The target is a putative phosphoesterase from Methanothrix, possibly a single domain of the full protein. The site is a largely hydrophobic patch of strands with charged residues around its rim.

Target sequence: MIIEDLRDHLMKRFDFLLGSLYIKETETCVLSDIHIGLEEELLAQGLVFPLREKEELLRRIEIILAKLNPKRFVLAGDVVHSFGRADQRIRRKLDAILNTIRSRCDLVLISGTHDGMLPYMGFTAQSRYDEGGYTVSHGDEDLRDHGHLIMGHEHPVLDVEMMRIPCYLFGRGPMDGMDIMVLPAFNPLCQGVAVNHLEAPDLLSPLLRRLDIGKLHPVVEMEGEVMVFPEIRHL

Starting design, a 70-residue helical minibinder: GILDKIKDKLRQLEDLIKNGDANDPKVQVKFNYIAIQAFVLLGKLGPDTPEGREQLAKLRALMAEFNAKQ

Computed backbone of the complex, before any changes:
């Protein structure tokens, strides 16, 4: 495989920015696994971070909106970290983040595994979003009829000698002739799953279990530069 | 500094190309890990600086050279 040809192909179709994916054909930005409220869970476990979750998530979203200026923003599931009783702090974070996006473009929410509280807060989520030959889903359901798949759920990282580097995964999807793009978790507090040390039974997504994850290419974005690495099986 | 660390990683890649068997899976893994580390360091340096652009171009060239030997 000629890696620079793959990178050129990806850059013709997409922009990669801060864990989001911009689909040029449809002017649609996608990100996944915001996990609002993860900070509160970690604090309850006695972990303290210098990072303020709301401020950092908003900072990244504002940069994405300003640079990409999308017509539509799709959140591919797990917008909140825990279901059930949302305290007022988590509700305010959610409102601030979602209203920032809605003030600038159309917003689509995809259902994840943790998003059961969204209807009670006045937000409507859907199971998938299809446009331009692409299907956006969370990745927790085993879809058998879809286009080029964009999903989250797996939270891919590369574990390289004590460095955990969030990455996208790209390659052949579970349906013939269709590609897959797996997004990293958007919340920087997420540990992620080290895909270069993973075996198939440990995969969260049934969609990834139907393909050879070793044939997917990690994609890493740093300060606007994009690098495509060899297939996971060579890492 | 960071630039020196990047240059050291790139020299290690050059050594693997010169002295390693590009078809040996252990050499491939080691090469790819060092390449990933170099790219992350380049992100910290600022790839859109004169020094960063120079080192990024070298990293891309080394990756292409290693791939061509396979």
């Amino acid at each position: 495989m000629i890696i620079e040809d793959l990178r050129d192909h990806l850059m013709k179709r997409f922009d990669f920015l801060l864990g989001s994916l911009y689909i040029k054909e449809t002017e649609t930005c996608v990100l996944s696994d915001i996990h609002i409220g993860l900070e509160e869970e970690l604090l309850a476990q006695g972990l303290v971070f210098p990072l303020r979750e709301k401020e950092e998530l908003l900072r990244r979203i504002e940069i994405i909106l300003a640079k990409l200026n999308p017509k539509r923003f799709v959140l591919a599931g797990d917008v909140v970290h825990s279901f059930g009783r949302a305290d007022q702090r988590i509700r305010r974070k959610l409102d601030a983040i979602l209203n920032t996006i809605r003030s600038r473009c159309d917003l689509v929410l995809i259902s994840g595994t943790h998003d059961g509280m969204l209807p009670y807060m006045g937000f409507t989520a859907q199971s998938r979003y299809d446009e331009g030959g692409y299907t956006v889903s969370h990745g927790d359901e085993d879809l058998r009829d879809h286009g080029h798949l964009i999903m989250g759920h797996e939270h891919p990282v590369l574990d390289v000698e004590m460095m955990r580097i969030p990455c996208y995964l790209f390659g052949r999807g579970p349906m013939d002739g269709m590609d897959i793009m797996v997004l990293p978790a958007f919340n920087p507090l997420c540990q992620g799953v080290a895909v270069n040390h993973l075996e198939a039974p440990d995969l969260l997504s049934p969609l990834l279990r139907r393909l050879d994850i070793g044939k997917l290419h990690p994609v890493v974005e740093m300060e606007g530069e994009v690098m495509v690495f060899p297939e996971i099986r060579h890492l | 500094g960071i630039l020196d660390k990047i240059k050291d990683k790139l020299r290690q890649l050059e050594d693997l190309i010169k002295n390693g068997d590009a078809n040996d899976p252990k050499v491939q893994v080691k090469f790819n890990y060092i390449a990933i580390q170099a790219f992350v360091l380049l992100g910290k340096l600022g790839p859109d600086t004169p020094e960063g652009r120079e080192q990024l171009a070298k990293l891309r060239a080394l990756m292409a050279e290693f791939n061509a030997k396979q």

All structures and binding effects described here come from computation, not from experiment.

The target's V160, M163, I165, V220, M222, M227 and F229 form the nonpolar middle of the site, bordered by E4, R7, E161, E223 and E225. The binder covers it with helices 2 and 3 and the loop between them. Each trial alters the baseline, meaning the best design so far, and is judged against it. Substituted residues always belong to the binder, and their contact partners to the target.

Trial 1 is F39Y+V40T, both in helix 2. F39 lies among the target's V220, M222, M227 and F229, while V40 touches M163, I165 and M222. The pair is predicted to be neutral, and the baseline stays. The binder, however, docks differently: Y39 meets L42 and L47, and T40 rests against R164 and hydrogen-bonds to Q191. Added hydroxyls may suit the original nonpolar patch poorly, and a similar ranking can evidently conceal a different interface.

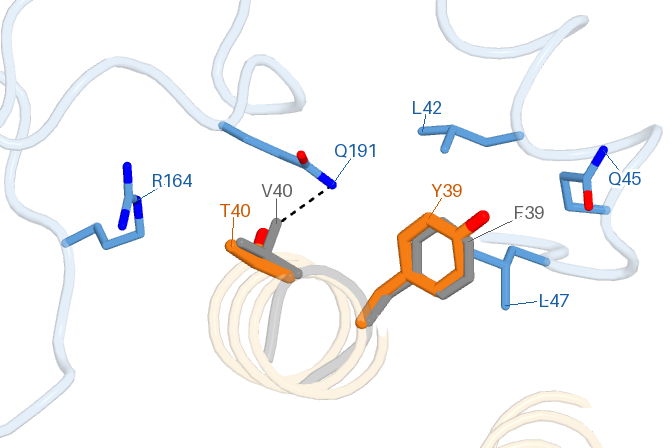
F39Y+V40T near target L42, L47, R164 and Q191, with the old binder laid onto the new pose; old side chains are gray, new ones orange and target residues blue. Only one of the repeated predictions is pictured each time, with dashes for its possible hydrogen bonds; the text counts only contacts that most of the models share.

Trial 2 makes Y33D+P47Y. Y33, in helix 2, lies against V160 and L235 and hydrogen-bonds to N196; P47, in the loop, touches E223 and E225. The variant is a far poorer predicted binder. It cannot be placed reliably on the target. Trading an aromatic ring for a charge beside nonpolar residues is a plausible cause, but either substitution could be responsible.

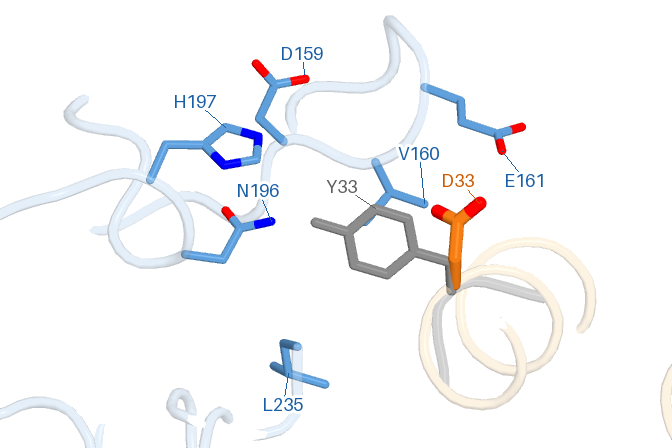
Y33D laid onto the earlier design's pose, near target V160, E161, N196 and L235.

Trial 3 tests P47I alone, replacing the proline beside E223 and E225. It outperforms the starting design in silico and becomes the baseline. I47 reaches M222, keeps E225 and makes a backbone hydrogen bond to E223. Isoleucine offers a branched nonpolar side chain and the backbone NH that proline lacks, and either may help. The gain comes even though the binder's Q28 and N32 lose their hydrogen bonds to H234.

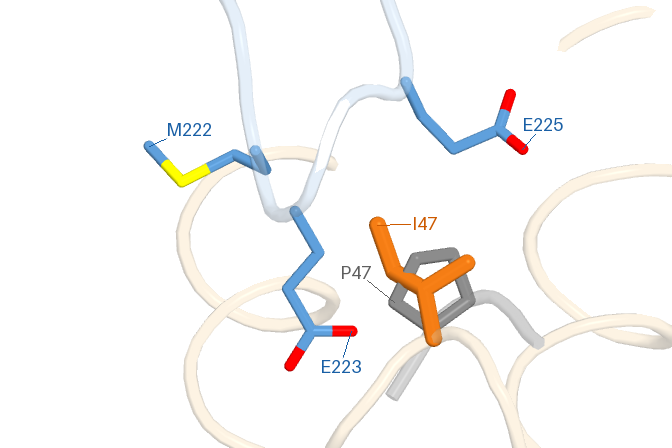
P47I with target M222, E223 and E225.

Trial 4 is Q37I, at a helix 2 glutamine that touches V160 and hydrogen-bonds to E161. The result is level by the score, so Q37 stays. I37 contacts both residues without the hydrogen bond, while the binder's K9 gains a salt bridge to E161. Such gains and losses may cancel.

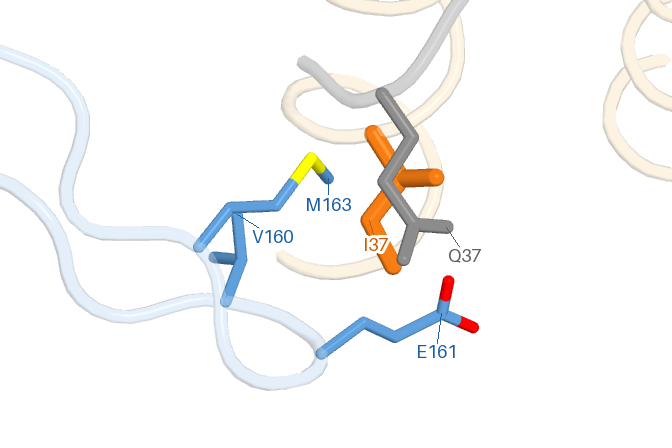
Q37I with target V160, E161 and M163.

Trial 5 introduces R60K in helix 3. R60 forms a salt bridge with E225, hydrogen-bonds to the V226 backbone and leans on M227, close to the target's positively charged R7. The substitution is predicted to be neutral and is not kept. K60 loses the backbone bond but preserves the salt bridge and the M227 contact, which seems sufficient in this baseline.

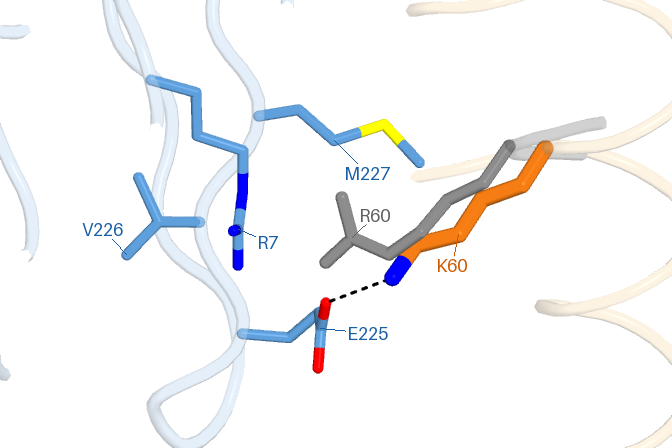
R60K with target R7, E225, V226 and M227.

Trial 6 combines I36F+G46Y. I36, in helix 2, sits against V160 and F229, whereas G46, in the loop, only grazes E223. The variant underperforms badly in silico. No dependable bound arrangement emerges. The phenyl ring may crowd the interface, or the loop may need glycine's flexibility; this pair cannot separate the two.

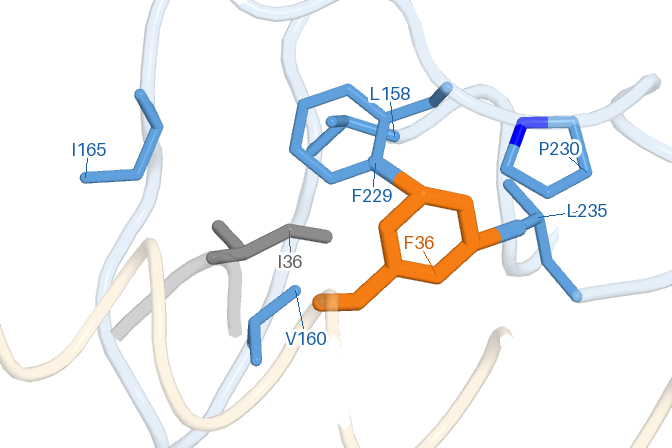
I36F with target L158, V160, I165 and F229.

Trial 7 makes F39I+G43R in helix 2. F39 contacts V220, E221, M222 and the stretch from E225 to M227, while G43 scarcely reaches M222 and E223. This is a better predicted binder, and both substitutions join P47I in the baseline. I39 settles among I165, V220, M227 and F229, and R43 lies across I165 and M222. The binder's I36 also gains L158, and its N32 gains F229. The smaller residue at 39 may let the helix seat more snugly, while arginine's long aliphatic stem covers surface that glycine could not. This trial alone credits neither substitution.

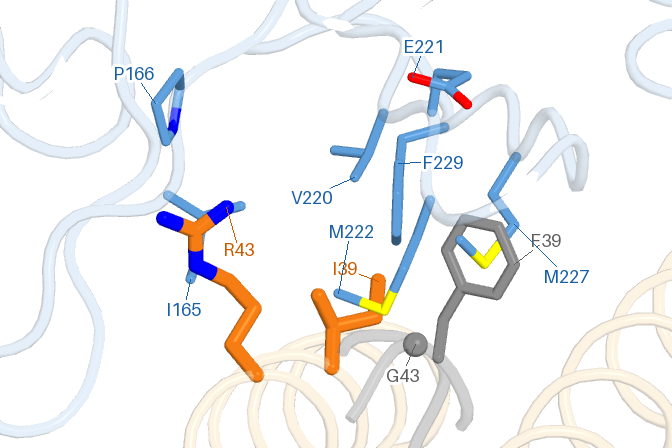
F39I+G43R with target I165, V220, M222, M227 and F229.

Trial 8 is I47V+M63L. I47 now touches M222 and E223, and M63, in helix 3, touches M227 and F229. The variant performs about as well as the baseline in silico and is set aside. V47 keeps both partners, while L63 keeps only M227. These conservative nonpolar replacements appear tolerable together.

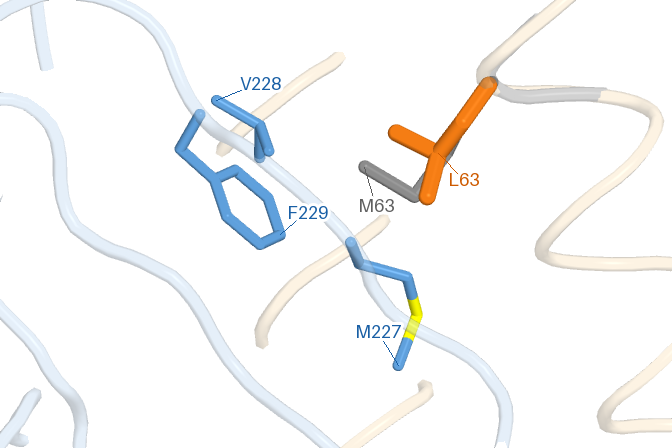
M63L with target M227, V228 and F229.

Trial 9 pairs V29H+A64S. V29, in helix 2, brushes H234 and L235, and A64, in helix 3, brushes E4. The predicted effect is neutral, leaving the baseline unchanged. The new side chains remain just as peripheral, which probably explains the indifference.

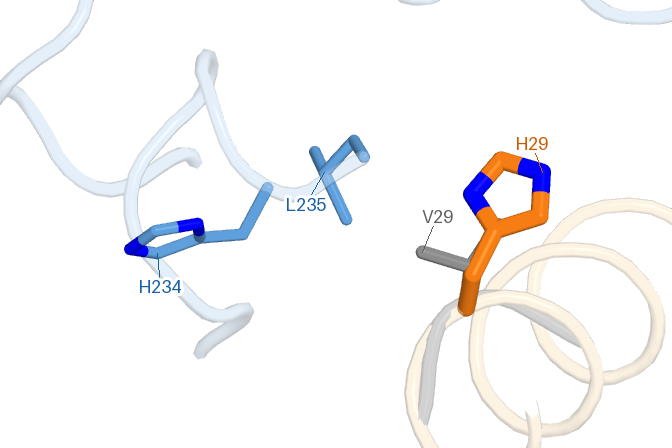
V29H with target H234 and L235.

Trial 10 applies R60K to the current baseline, where R60 forms its salt bridge with E4 and lies against R7 and E225. The variant is far inferior by the score. K60 pairs with E225 instead of E4 and touches M227, still near R7. Losing the E4 bridge may be the cost, since arginine was not making it in trial 5. The effect of a substitution can thus depend on the rest of the design.

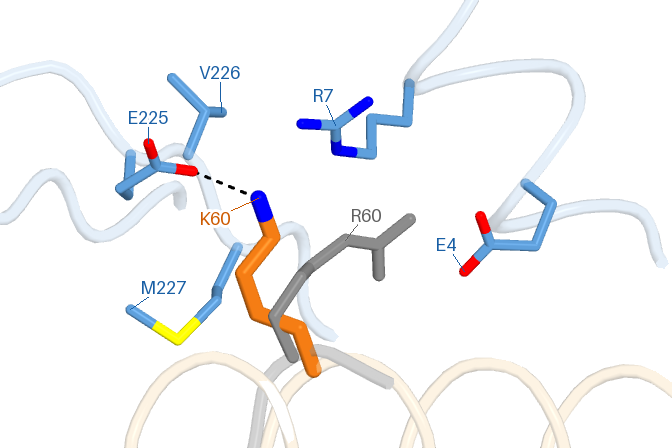
R60K with target E4, R7, E225 and M227.

Trial 11 is I39F, restoring phenylalanine where isoleucine contacts I165, V220, M227 and F229. It is predicted to be strongly deleterious. The binder no longer finds a reliable placement. This isolates position 39: with R43 present, isoleucine is much preferred. Because F39 was accommodated alongside G43, the ring and the arginine may be too bulky together.

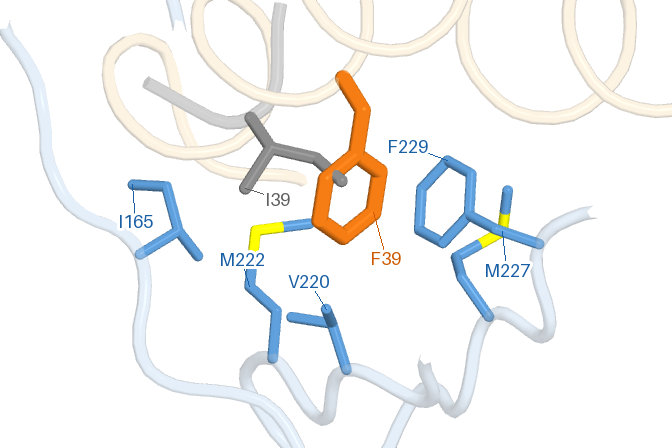
I39F with target I165, V220, M222, M227 and F229.

Trial 12 makes Y33F+I47E. Y33 now rests only on V160, and I47 on M222 and E223. The variant is comparable by the score and is not adopted. Its pose differs, with F33 touching V160 and F229 and E47 holding no lasting contact. Repulsion from the target's acidic rim may turn the glutamate away, but the altered pose makes either substitution hard to judge.

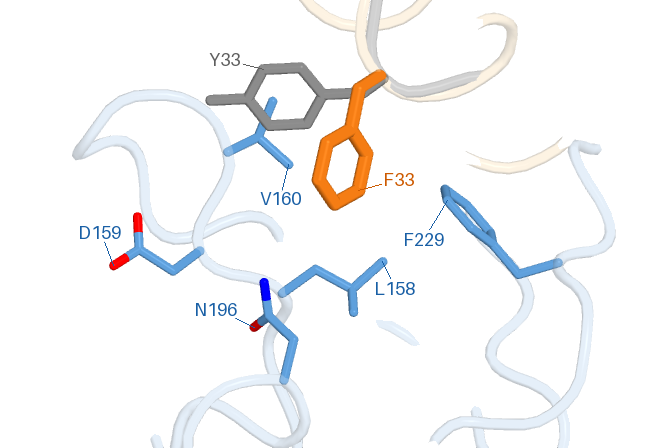
Y33F near target L158, V160 and F229, with the old binder laid onto the new pose.

Trial 13 tests A64N, at the alanine that just skims E4. The result is a poorer predicted binder. N64 makes fuller contact with E4, while the binder's R60 gains a hydrogen bond to the V226 backbone and its R43 loses M222. These shifts do not clearly explain the decline, but added contact is no guarantee of improvement.

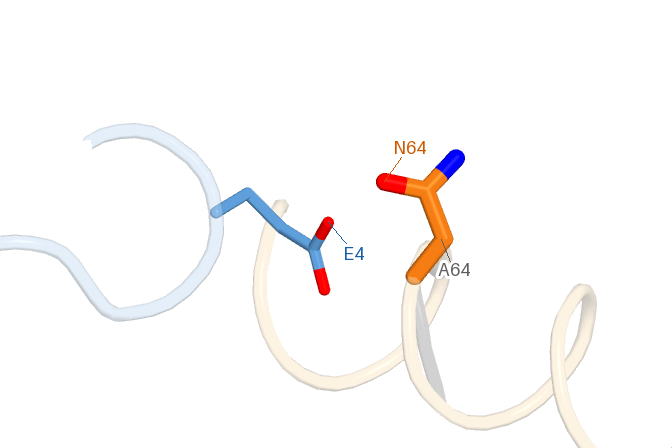
A64N with target E4.

Trial 14 is R43M+K44G, near the end of helix 2. R43 covers I165 and M222, and K44 lies against M163. The pair underperforms by a wide margin in silico. Its position on the target is too uncertain to read contacts from. Glycine removes a side chain and tends to destabilize helices, though the loss of arginine could matter as much.

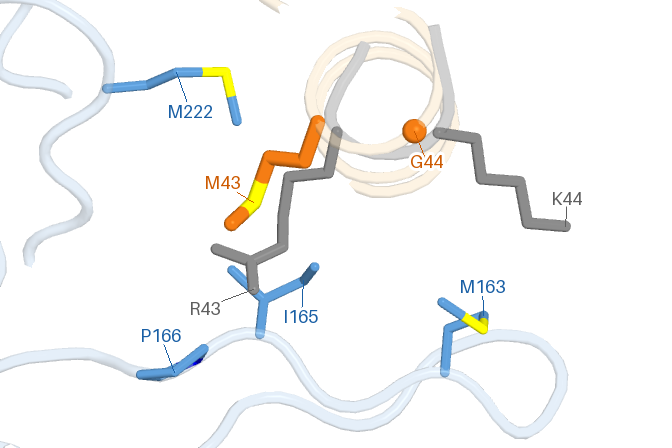
R43M+K44G laid onto the earlier design's pose, near target M163, I165 and M222.

Trial 15 introduces R60E, reversing the charge that pairs with E4 beside R7 and E225. The substitution is predicted to be highly deleterious. No trustworthy complex results. Although glutamate might have paired with R7, repulsion from E4 and E225 probably dominates.

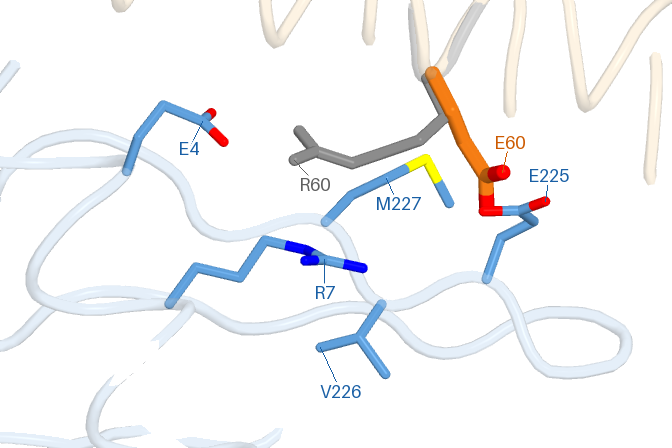
R60E laid onto the earlier design's pose, near target E4, R7 and E225.

Trial 16 combines I47M+L56F. I47 touches M222 and E223, and L56, in helix 3, touches M222, E225 and M227. The variant is inferior by the score. Both new residues keep those partners, but the binder's L59 loses M227 and its R60 loses E225. The larger ring may lift helix 3 from the surface, although methionine's share is unknown.

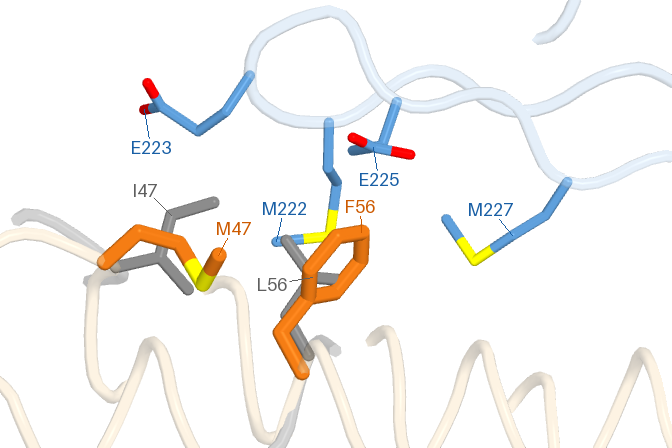
I47M+L56F with target M222, E223, E225 and M227.

Trial 17 is Q70S, at the binder's C-terminus, which has only glancing contact with M1. It is neither a better nor a poorer predicted binder, and Q70 stays. Serine is equally marginal, so there is probably little interaction to change.

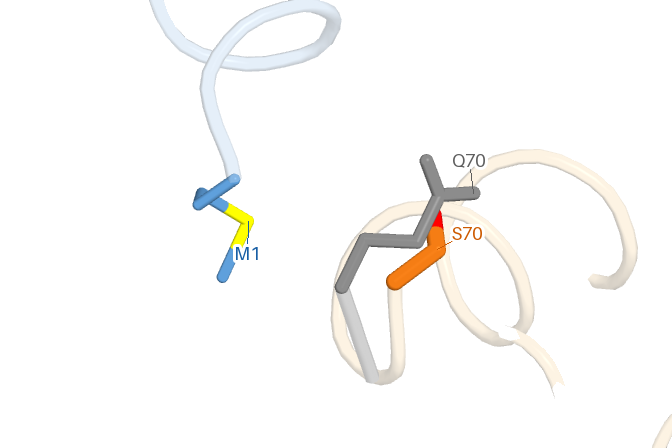
Q70S with target M1.

Trial 18 makes A35T+M63I. A35, in helix 2, hardly reaches F229, while M63 spans M227 and F229. The variant is a much poorer predicted binder. T35 now presses against F229, and I63 retains only M227. Losing F229 at position 63 was tolerated in trial 8, so that alone is an unlikely explanation. Crowding by threonine, or two added beta-branched residues within helices, may be the cause.

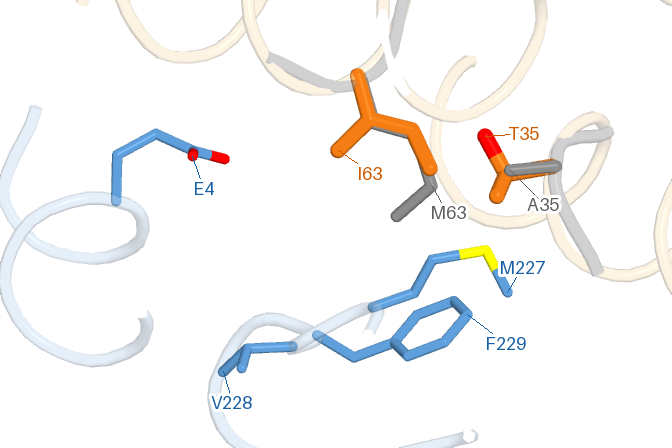
A35T+M63I with target E4, M227, V228 and F229.

The best design overall is that of trial 7, carrying F39I+G43R+P47I. It is a far better predicted binder than the starting design, and its interface is modelled with confidence.

Final sequence: GILDKIKDKLRQLEDLIKNGDANDPKVQVKFNYIAIQAIVLLRKLGIDTPEGREQLAKLRALMAEFNAKQ

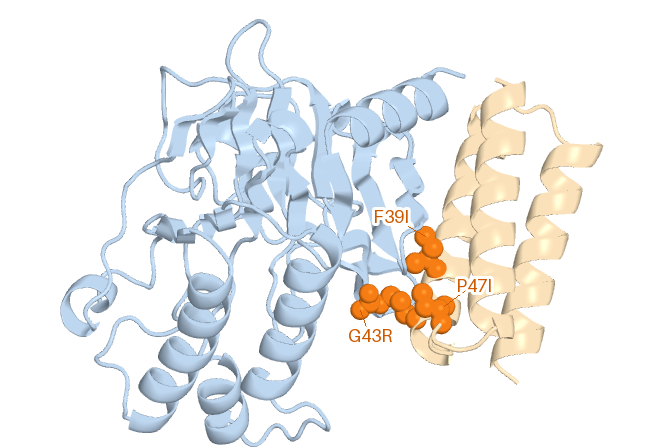
The whole final complex, with the target pale blue, the binder pale orange and the side chains that differ from the start as orange spheres.

The predictions favor a binder that covers this target's hydrophobic strands with medium-sized aliphatic side chains. On helix 2, I36, I39 and V40 carry the center of the interface, and the long stems of R43 and K44 extend it over the target's I165, M222 and M163. With R43 in place, position 39 calls for isoleucine over phenylalanine. In the loop, position 47 favors a branched nonpolar residue against M222. On helix 3, L56, L59 and M63 gather around the target's M227.

At the rim, the predictions favor arginine at position 60, near the target's E4 and E225. The binder's Q37 and N67 add hydrogen bonds to E161 and E4, respectively, though Q37 was replaceable in an earlier baseline. The substitutions tried at peripheral positions 29 and 70 offer little.

The clearest things to avoid in this design are glutamate or lysine at 60, phenylalanine at 39 and asparagine at 64. Aromatic bulk at 36, 46, 47 or 56, aspartate at 33, R43M+K44G and A35T+M63I also look unfavorable, but that evidence comes only from paired substitutions.